# Fitting an antibody to the strands and loops of CD59

A lysine sat on a strand of CD59, its positive charge set among the leucine, isoleucine and valine side chains of the binding site. The target was the UPAR/Ly6 domain of this glycoprotein from Pongo abelii, and the binder was an antibody Fv. All structures and outcomes here were computed, and none was confirmed by experiment.

Target sequence: LQCYSCPNPTADCKTAVNCSSGFDACLITKAGLRVYNQCWKFEHCTFNEVTTRLKESELTYHCCKKDLCNINEQLENGGTSLS

Starting heavy and light chains: VH: QVQLVQSGAEVKKPGASVKVSCKASGYTYTQLTMHWVRQAPGQGLEWMGRILVEAGIAKYAPRLQDRVTMTRDTSTSTVYMELSSLRSEDTAVYYCARGRNILDEMAYWGQGTTVTVSS VL: DVVMTQSPLSLPVTLGQPASISCKSSQSPDDGDERFTINWFQQRPGQSPRRLIYEITKRSSGVPDRFSGSGSGTDFTLKISRVEAEDVGVYYCMQLSDTTLTFGQGTRLEIK

The two are predicted to dock like this:
Amino acid sequence: LQCYSCPNPTADCKTAVNCSSGFDACLITKAGLRVYNQCWKFEHCTFNEVTTRLKESELTYHCCKKDLCNINEQLENGGTSLS
Amino acid sequence: QVQLVQSGAEVKKPGASVKVSCKASGYTYTQLTMHWVRQAPGQGLEWMGRILVEAGIAKYAPRLQDRVTMTRDTSTSTVYMELSSLRSEDTAVYYCARGRNILDEMAYWGQGTTVTVSS
Amino acid sequence: DVVMTQSPLSLPVTLGQPASISCKSSQSPDDGDERFTINWFQQRPGQSPRRLIYEITKRSSGVPDRFSGSGSGTDFTLKISRVEAEDVGVYYCMQLSDTTLTFGQGTRLEIK
């Protein structure tokens, strides 16, 4: 699985990596104006896990399972389709 | 298509409370932020606060924090803004607004809810 | 709190001519504890606000390229390269930080 992954929060992460074994998701997180992009475990895709690991108390987040899906251009309006 | 549909107009007396709802249709993306903005007649826009919909965590404008409460009901995709101890200067159109996704802010706006406070 | 000051508050413009709206913040990123960004909104008569610009310079989807945003520090600008009749309305800047959002007081654009 490939994900965008940047070591520091940035508004425009363009660095792609191959995730290590055991990472089955890509994560994108927004805390204020900070945006995090990294490989992730889908089982840890919860508010509590993301806030704890990123040391952020208030955030929004999205997990996805397709290559390079964790960037603005790949996010759908509202994430999950409802139409 | 994402739509934000707000509850209908309200007329209130000073000292009462009002609770305005904002229901998202065409979407269940619970990780987003919903903002509330109001506009008094002939006046500009005033940010009231926002709620992180999944976590239920709200943050309010300092001028309003004593009187405003924001909540949500994830089962109905609805957020609420309640303003207490109403005054005549609270007469306004109240808007909800959210981003297209988690990175975006205020791209979609509700139709507005007119709240009139009169004695 | 951060105060966003717009100028002018009233902007009569001849059709086809450029328009420029200024927005100035009361705090610099250098003087404050937090980063912030600037969005611009248009409100046509009788309508909900519509976002034009986010992250200082980025146009929202469906916004014509005659709208552009720029600025840094405390000084930000919305420009309309050629005003059309449909551009009549009130324009707001908004400061977005980790802790607060604040709107400017608005600029009423009218065709003279």

Numbering is sequential along each chain. Antibody residues are marked heavy or light, and unmarked residues belong to CD59.

In the starting model, that lysine, K30, formed a salt bridge with heavy E105, while heavy I102 and L103 lay against the surrounding strands. Heavy R50 and K59 paired with the target's E58, and light D98 with its R34.

## The heavy CDR1 and CDR3 loops

Carrying heavy A58T and R100K, the first variant was predicted to bind about as well as the starting design, which remained the incumbent. Heavy position 58 made no lasting contact either way. Heavy R100 had rested against N77 and shared a backbone hydrogen bond with G78, whereas the lysine leaned on E76. This target loop seemed to accept either arrangement.

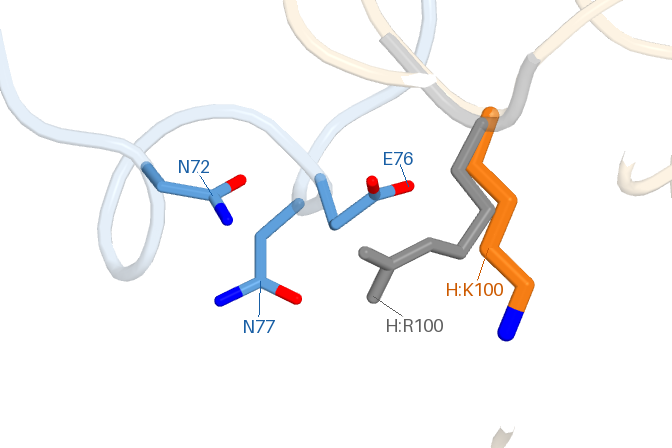
Heavy R100K near N72, E76 and N77, with the old side chain gray, the new one orange and target residues blue. The close-ups each come from a single predicted structure, whose polar contacts are dashed; the description keeps to bonds found in a majority of the models.

In the heavy L32N and T33H variant, predicted recognition of CD59 was far poorer than the incumbent's. Both original residues had only grazed T60, and the variant could not be placed reliably on the target. The pair may have supported the shape of CDR1, but their sparse contacts did not explain the loss.

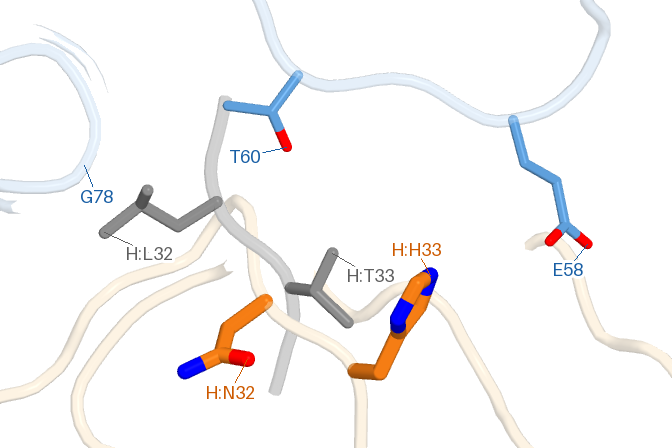
Heavy T33H and L32N, shown with the target's E58, T60 and G78.

Next came heavy L32S with heavy E105S, and modelled binding worsened sharply. The leucine had brushed T60, and the glutamate had paired with K30, whose charge serine cannot balance. Again no reliable pose emerged. Both such variants had replaced heavy L32 with a polar residue, suggesting a structural role, although neither isolated it.

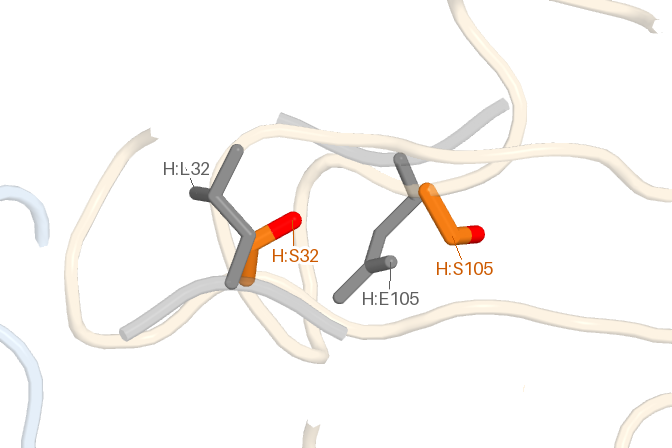
Heavy E105S and L32S, with the old binder laid onto the new pose and no target residue near enough to draw.

With heavy Y29T and light R35K, the antibody was expected to bind much like the incumbent, which stayed. The tyrosine had hydrogen-bonded to H62 and lain against G78 and G79, while threonine found no stable partner. Light position 35 still skimmed L33. The pose shifted and heavy Q1 reached N77 and G78, perhaps offsetting the losses.

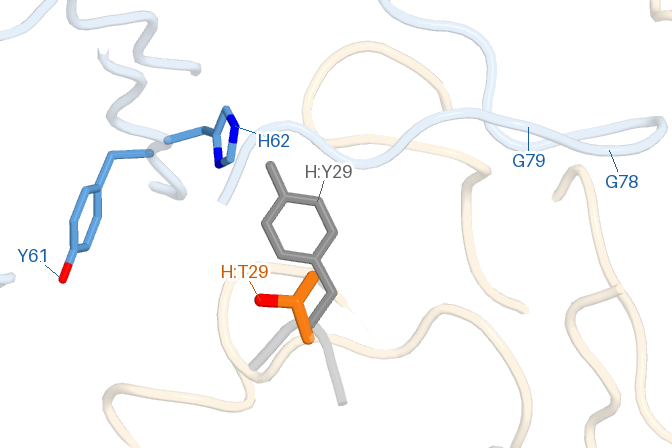
Heavy Y29T beside the target's Y61, H62, G78 and G79.

In the heavy Q31N and M106F variant, computed recognition improved, making it the new incumbent. Heavy Q31 had simply rested on Y61. Asparagine, one carbon shorter, touched both T60 and Y61 and hydrogen-bonded to the Y61 backbone. A short amide plausibly suited this strand, though heavy F106, with no stable target contact, might have helped from within the antibody.

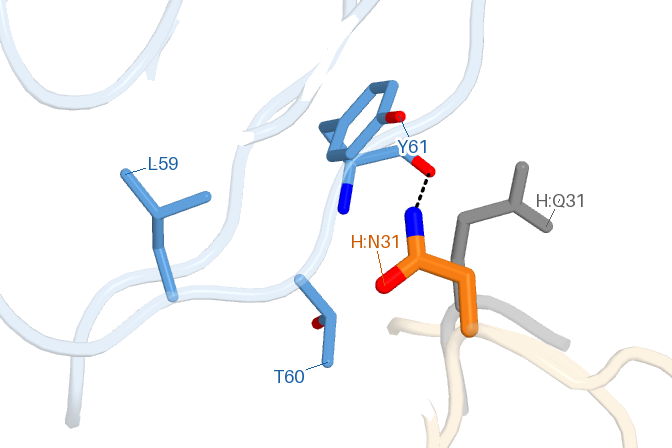
Heavy Q31N beside the target's L59, T60 and Y61.

## The CDR3 loops around K30 and L33

The next substitutions were light P29A and L96E, and predicted binding improved, so both were carried forward. Light position 29 stayed off the target. At light position 96, glutamate preserved the leucine's contact with L33 and added a salt bridge to K30, while light Y54 gained a hydrogen bond to N72. Glutamate offers both a short hydrocarbon stem and a charged tip, a likely match for this patch, although it was not tested alone.

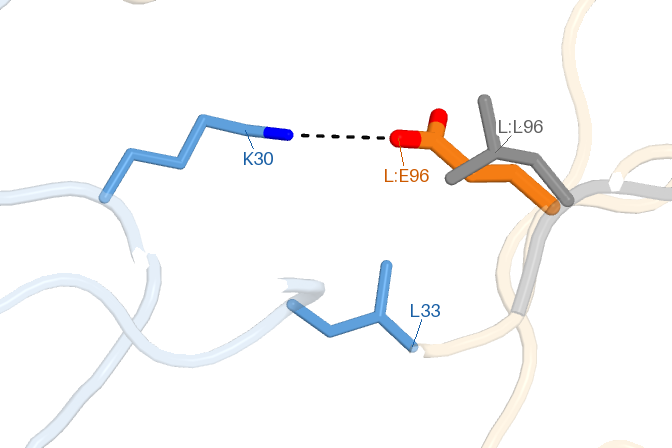
Light L96E with the target's K30 and L33.

Carrying heavy N31L and I102L, the antibody was predicted to bind far worse than the incumbent. Leucine at heavy position 31 lost the hydrogen bond to the Y61 backbone and only grazed G79. Heavy L102 kept the isoleucine's partners and added H62, but neighboring heavy L103 came away from I28, V35 and L75. Either the missing amide or the disturbed hydrophobic fit could have been responsible.

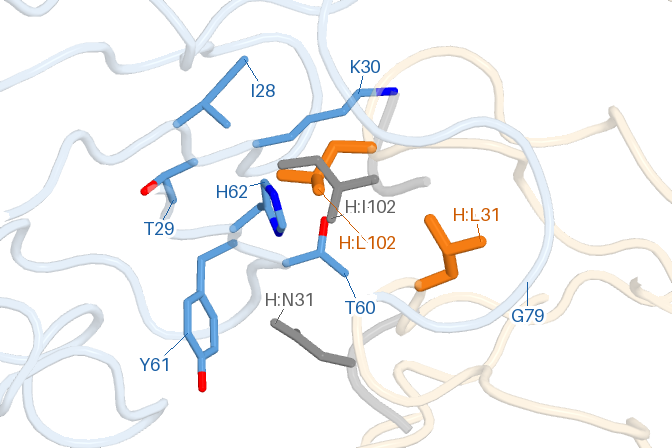
Heavy I102L and N31L among the target's I28, T29, K30, T60, Y61, H62 and G79.

In the heavy Y108H and light S97V variant, modelled recognition was much poorer. The original residues had made glancing contact with N77 and L33, respectively, and neither replacement engaged the target. Elsewhere, heavy K59 lost its salt bridge to E58 and heavy I102 left T29, suggesting that the effects spread across the interface.

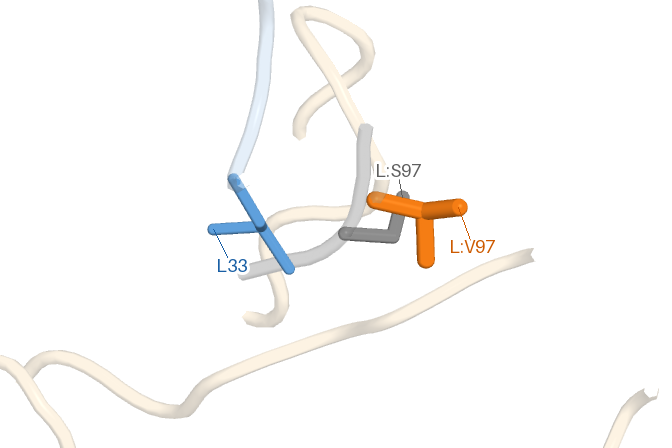
Light S97V near the target's L33.

## The G78 loop and the K30 patch

Heavy Y29S was then paired with heavy E105S, and computed binding worsened. Heavy Y29 had lain against G78 and L82, and its replacement stayed on G78 and hydrogen-bonded to that backbone. K30, however, lost its salt bridges to both heavy E105 and light E96. New contacts from heavy Y27 to T80 and S81 apparently did not compensate.

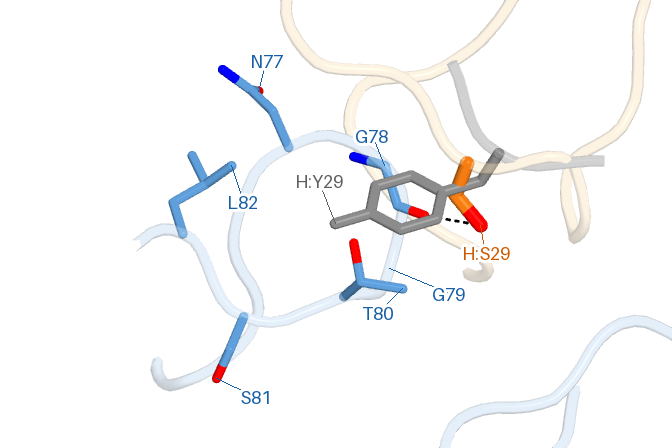
Heavy Y29S beside the target loop from N77 to L82.

With heavy Y29F accompanying heavy E105S, the antibody was again expected to bind worse than the incumbent. Phenylalanine did not hold the tyrosine's contacts with G78 and L82, and both K30 salt bridges vanished as before. Since threonine had earlier been tolerated at heavy position 29, the shared loss of heavy E105 was the likelier cause.

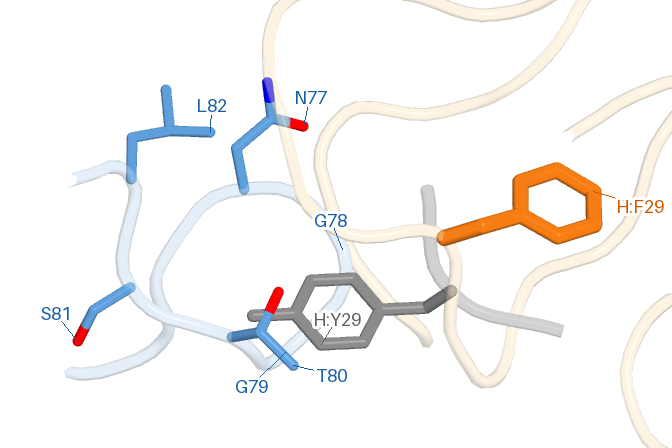
Heavy Y29F beside target residues N77 through L82.

In the heavy E105Q and light R35W variant, predicted recognition fell far below the incumbent's. Glutamine has roughly glutamate's shape without its charge, and it scarcely reached K30. Light E96 also lost its bridge to that lysine. The tryptophan merely skimmed L33, as the arginine had. This again pointed to the charge at heavy position 105, though the bulky ring may have added to the cost.

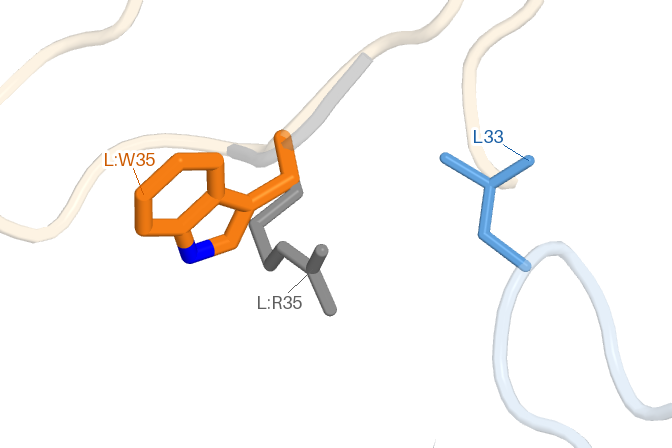
Light R35W near the target's L33.

## Heavy CDR2 and the rim of the site

For heavy V53I with light G32P, modelled binding improved slightly, and this variant became the incumbent. Neither position held a stable target contact before or after. Heavy E54 regained the hydrogen bond to Y61 seen in the starting model. A larger hydrophobic side chain or a stiffening proline may have settled the loops, but the contacts could not distinguish these possibilities.

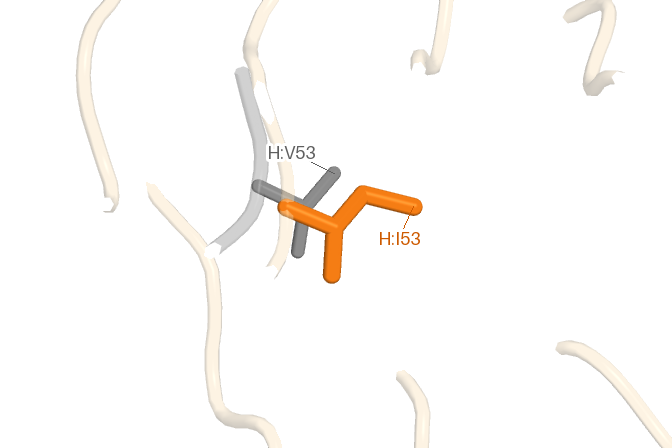
Heavy V53I, with no target residue close enough to draw.

Carrying heavy Y27I and light S97I, the antibody was predicted to bind far worse than the new incumbent. Heavy position 27 traded L82 for T80, and light position 97 still only brushed L33. Light D98 lost its hydrogen bond to the L33 backbone, light Y54 its bond to N72, and heavy K59 its bridge to E58. Both branched, hydrophobic replacements for light S97 had thus accompanied large losses, though each came with a second substitution.

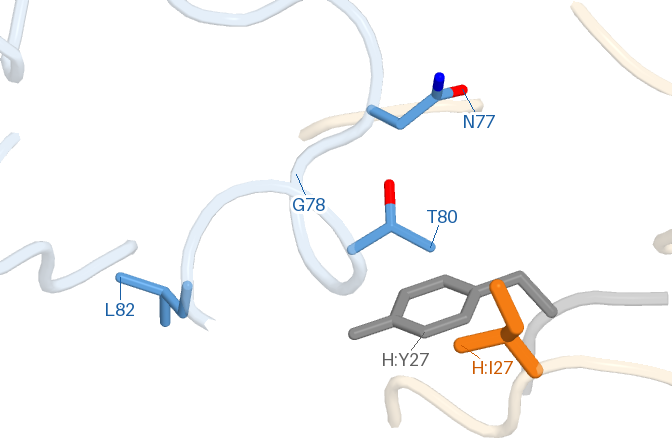
Heavy Y27I with the target's N77, G78, T80 and L82.

In the heavy T33Q and I57Q variant, computed recognition was poorer than the incumbent's. Heavy position 33 remained in marginal contact with T60. Heavy I57 had nestled against F47 and E58, whereas glutamine instead hydrogen-bonded to the S57 backbone, probably a poor exchange for covering an aromatic ring. The bridge from heavy E105 to K30 also disappeared.

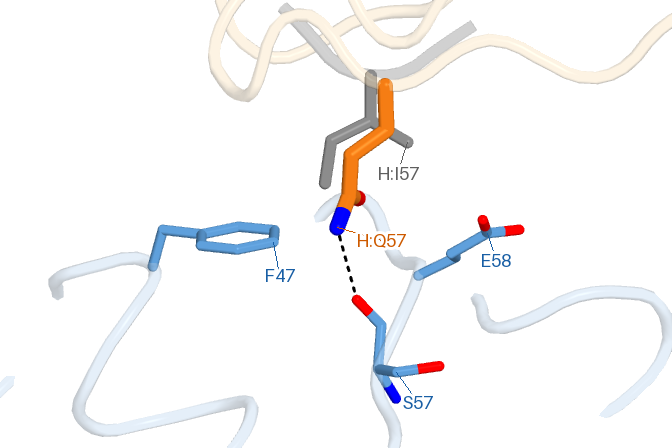
Heavy I57Q beside the target's F47, S57 and E58.

## The whole interface

The best design carried heavy Q31N, V53I and M106F with light P29A, G32P and L96E. It was predicted to bind far better than the starting antibody, and its interface was modelled with confidence.

Final sequences: VH: QVQLVQSGAEVKKPGASVKVSCKASGYTYTNLTMHWVRQAPGQGLEWMGRILIEAGIAKYAPRLQDRVTMTRDTSTSTVYMELSSLRSEDTAVYYCARGRNILDEFAYWGQGTTVTVSS VL: DVVMTQSPLSLPVTLGQPASISCKSSQSADDPDERFTINWFQQRPGQSPRRLIYEITKRSSGVPDRFSGSGSGTDFTLKISRVEAEDVGVYYCMQESDTTLTFGQGTRLEIK

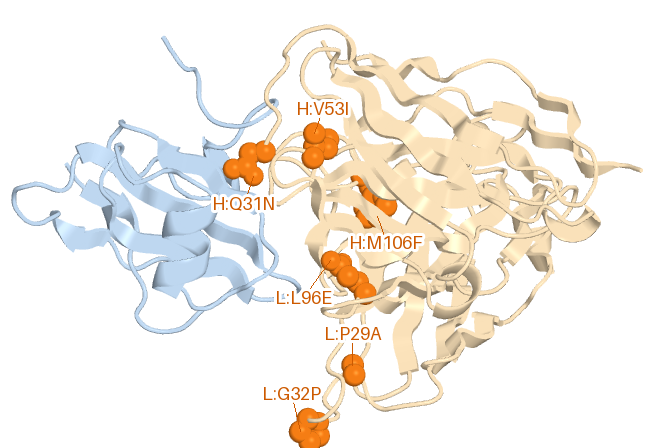
The final complex, with CD59 pale blue, the antibody pale orange and side chains that differ from the start as orange spheres.

The predictions favored meeting K30 with two acidic side chains, at heavy 105 and light 96, and offering the Y61 backbone a short amide at heavy 31. They retained hydrophobic packing from heavy I102 and L103 across the strands, and from heavy I57 against F47. Complementary charges completed the site, with heavy R50 and K59 facing the target's E58, light D98 facing R34, and light K58 facing D12, although none of these was varied.

Because substitutions came in pairs, the cautions are inferences. The predictions disfavored neutralizing heavy E105, making heavy L32 or I57 polar, and placing a branched hydrophobic residue at light 97. They allowed more freedom at heavy 29 and 100, but extra contacts along the G78 loop did not make up for lost salt bridges or disturbed packing on the strands.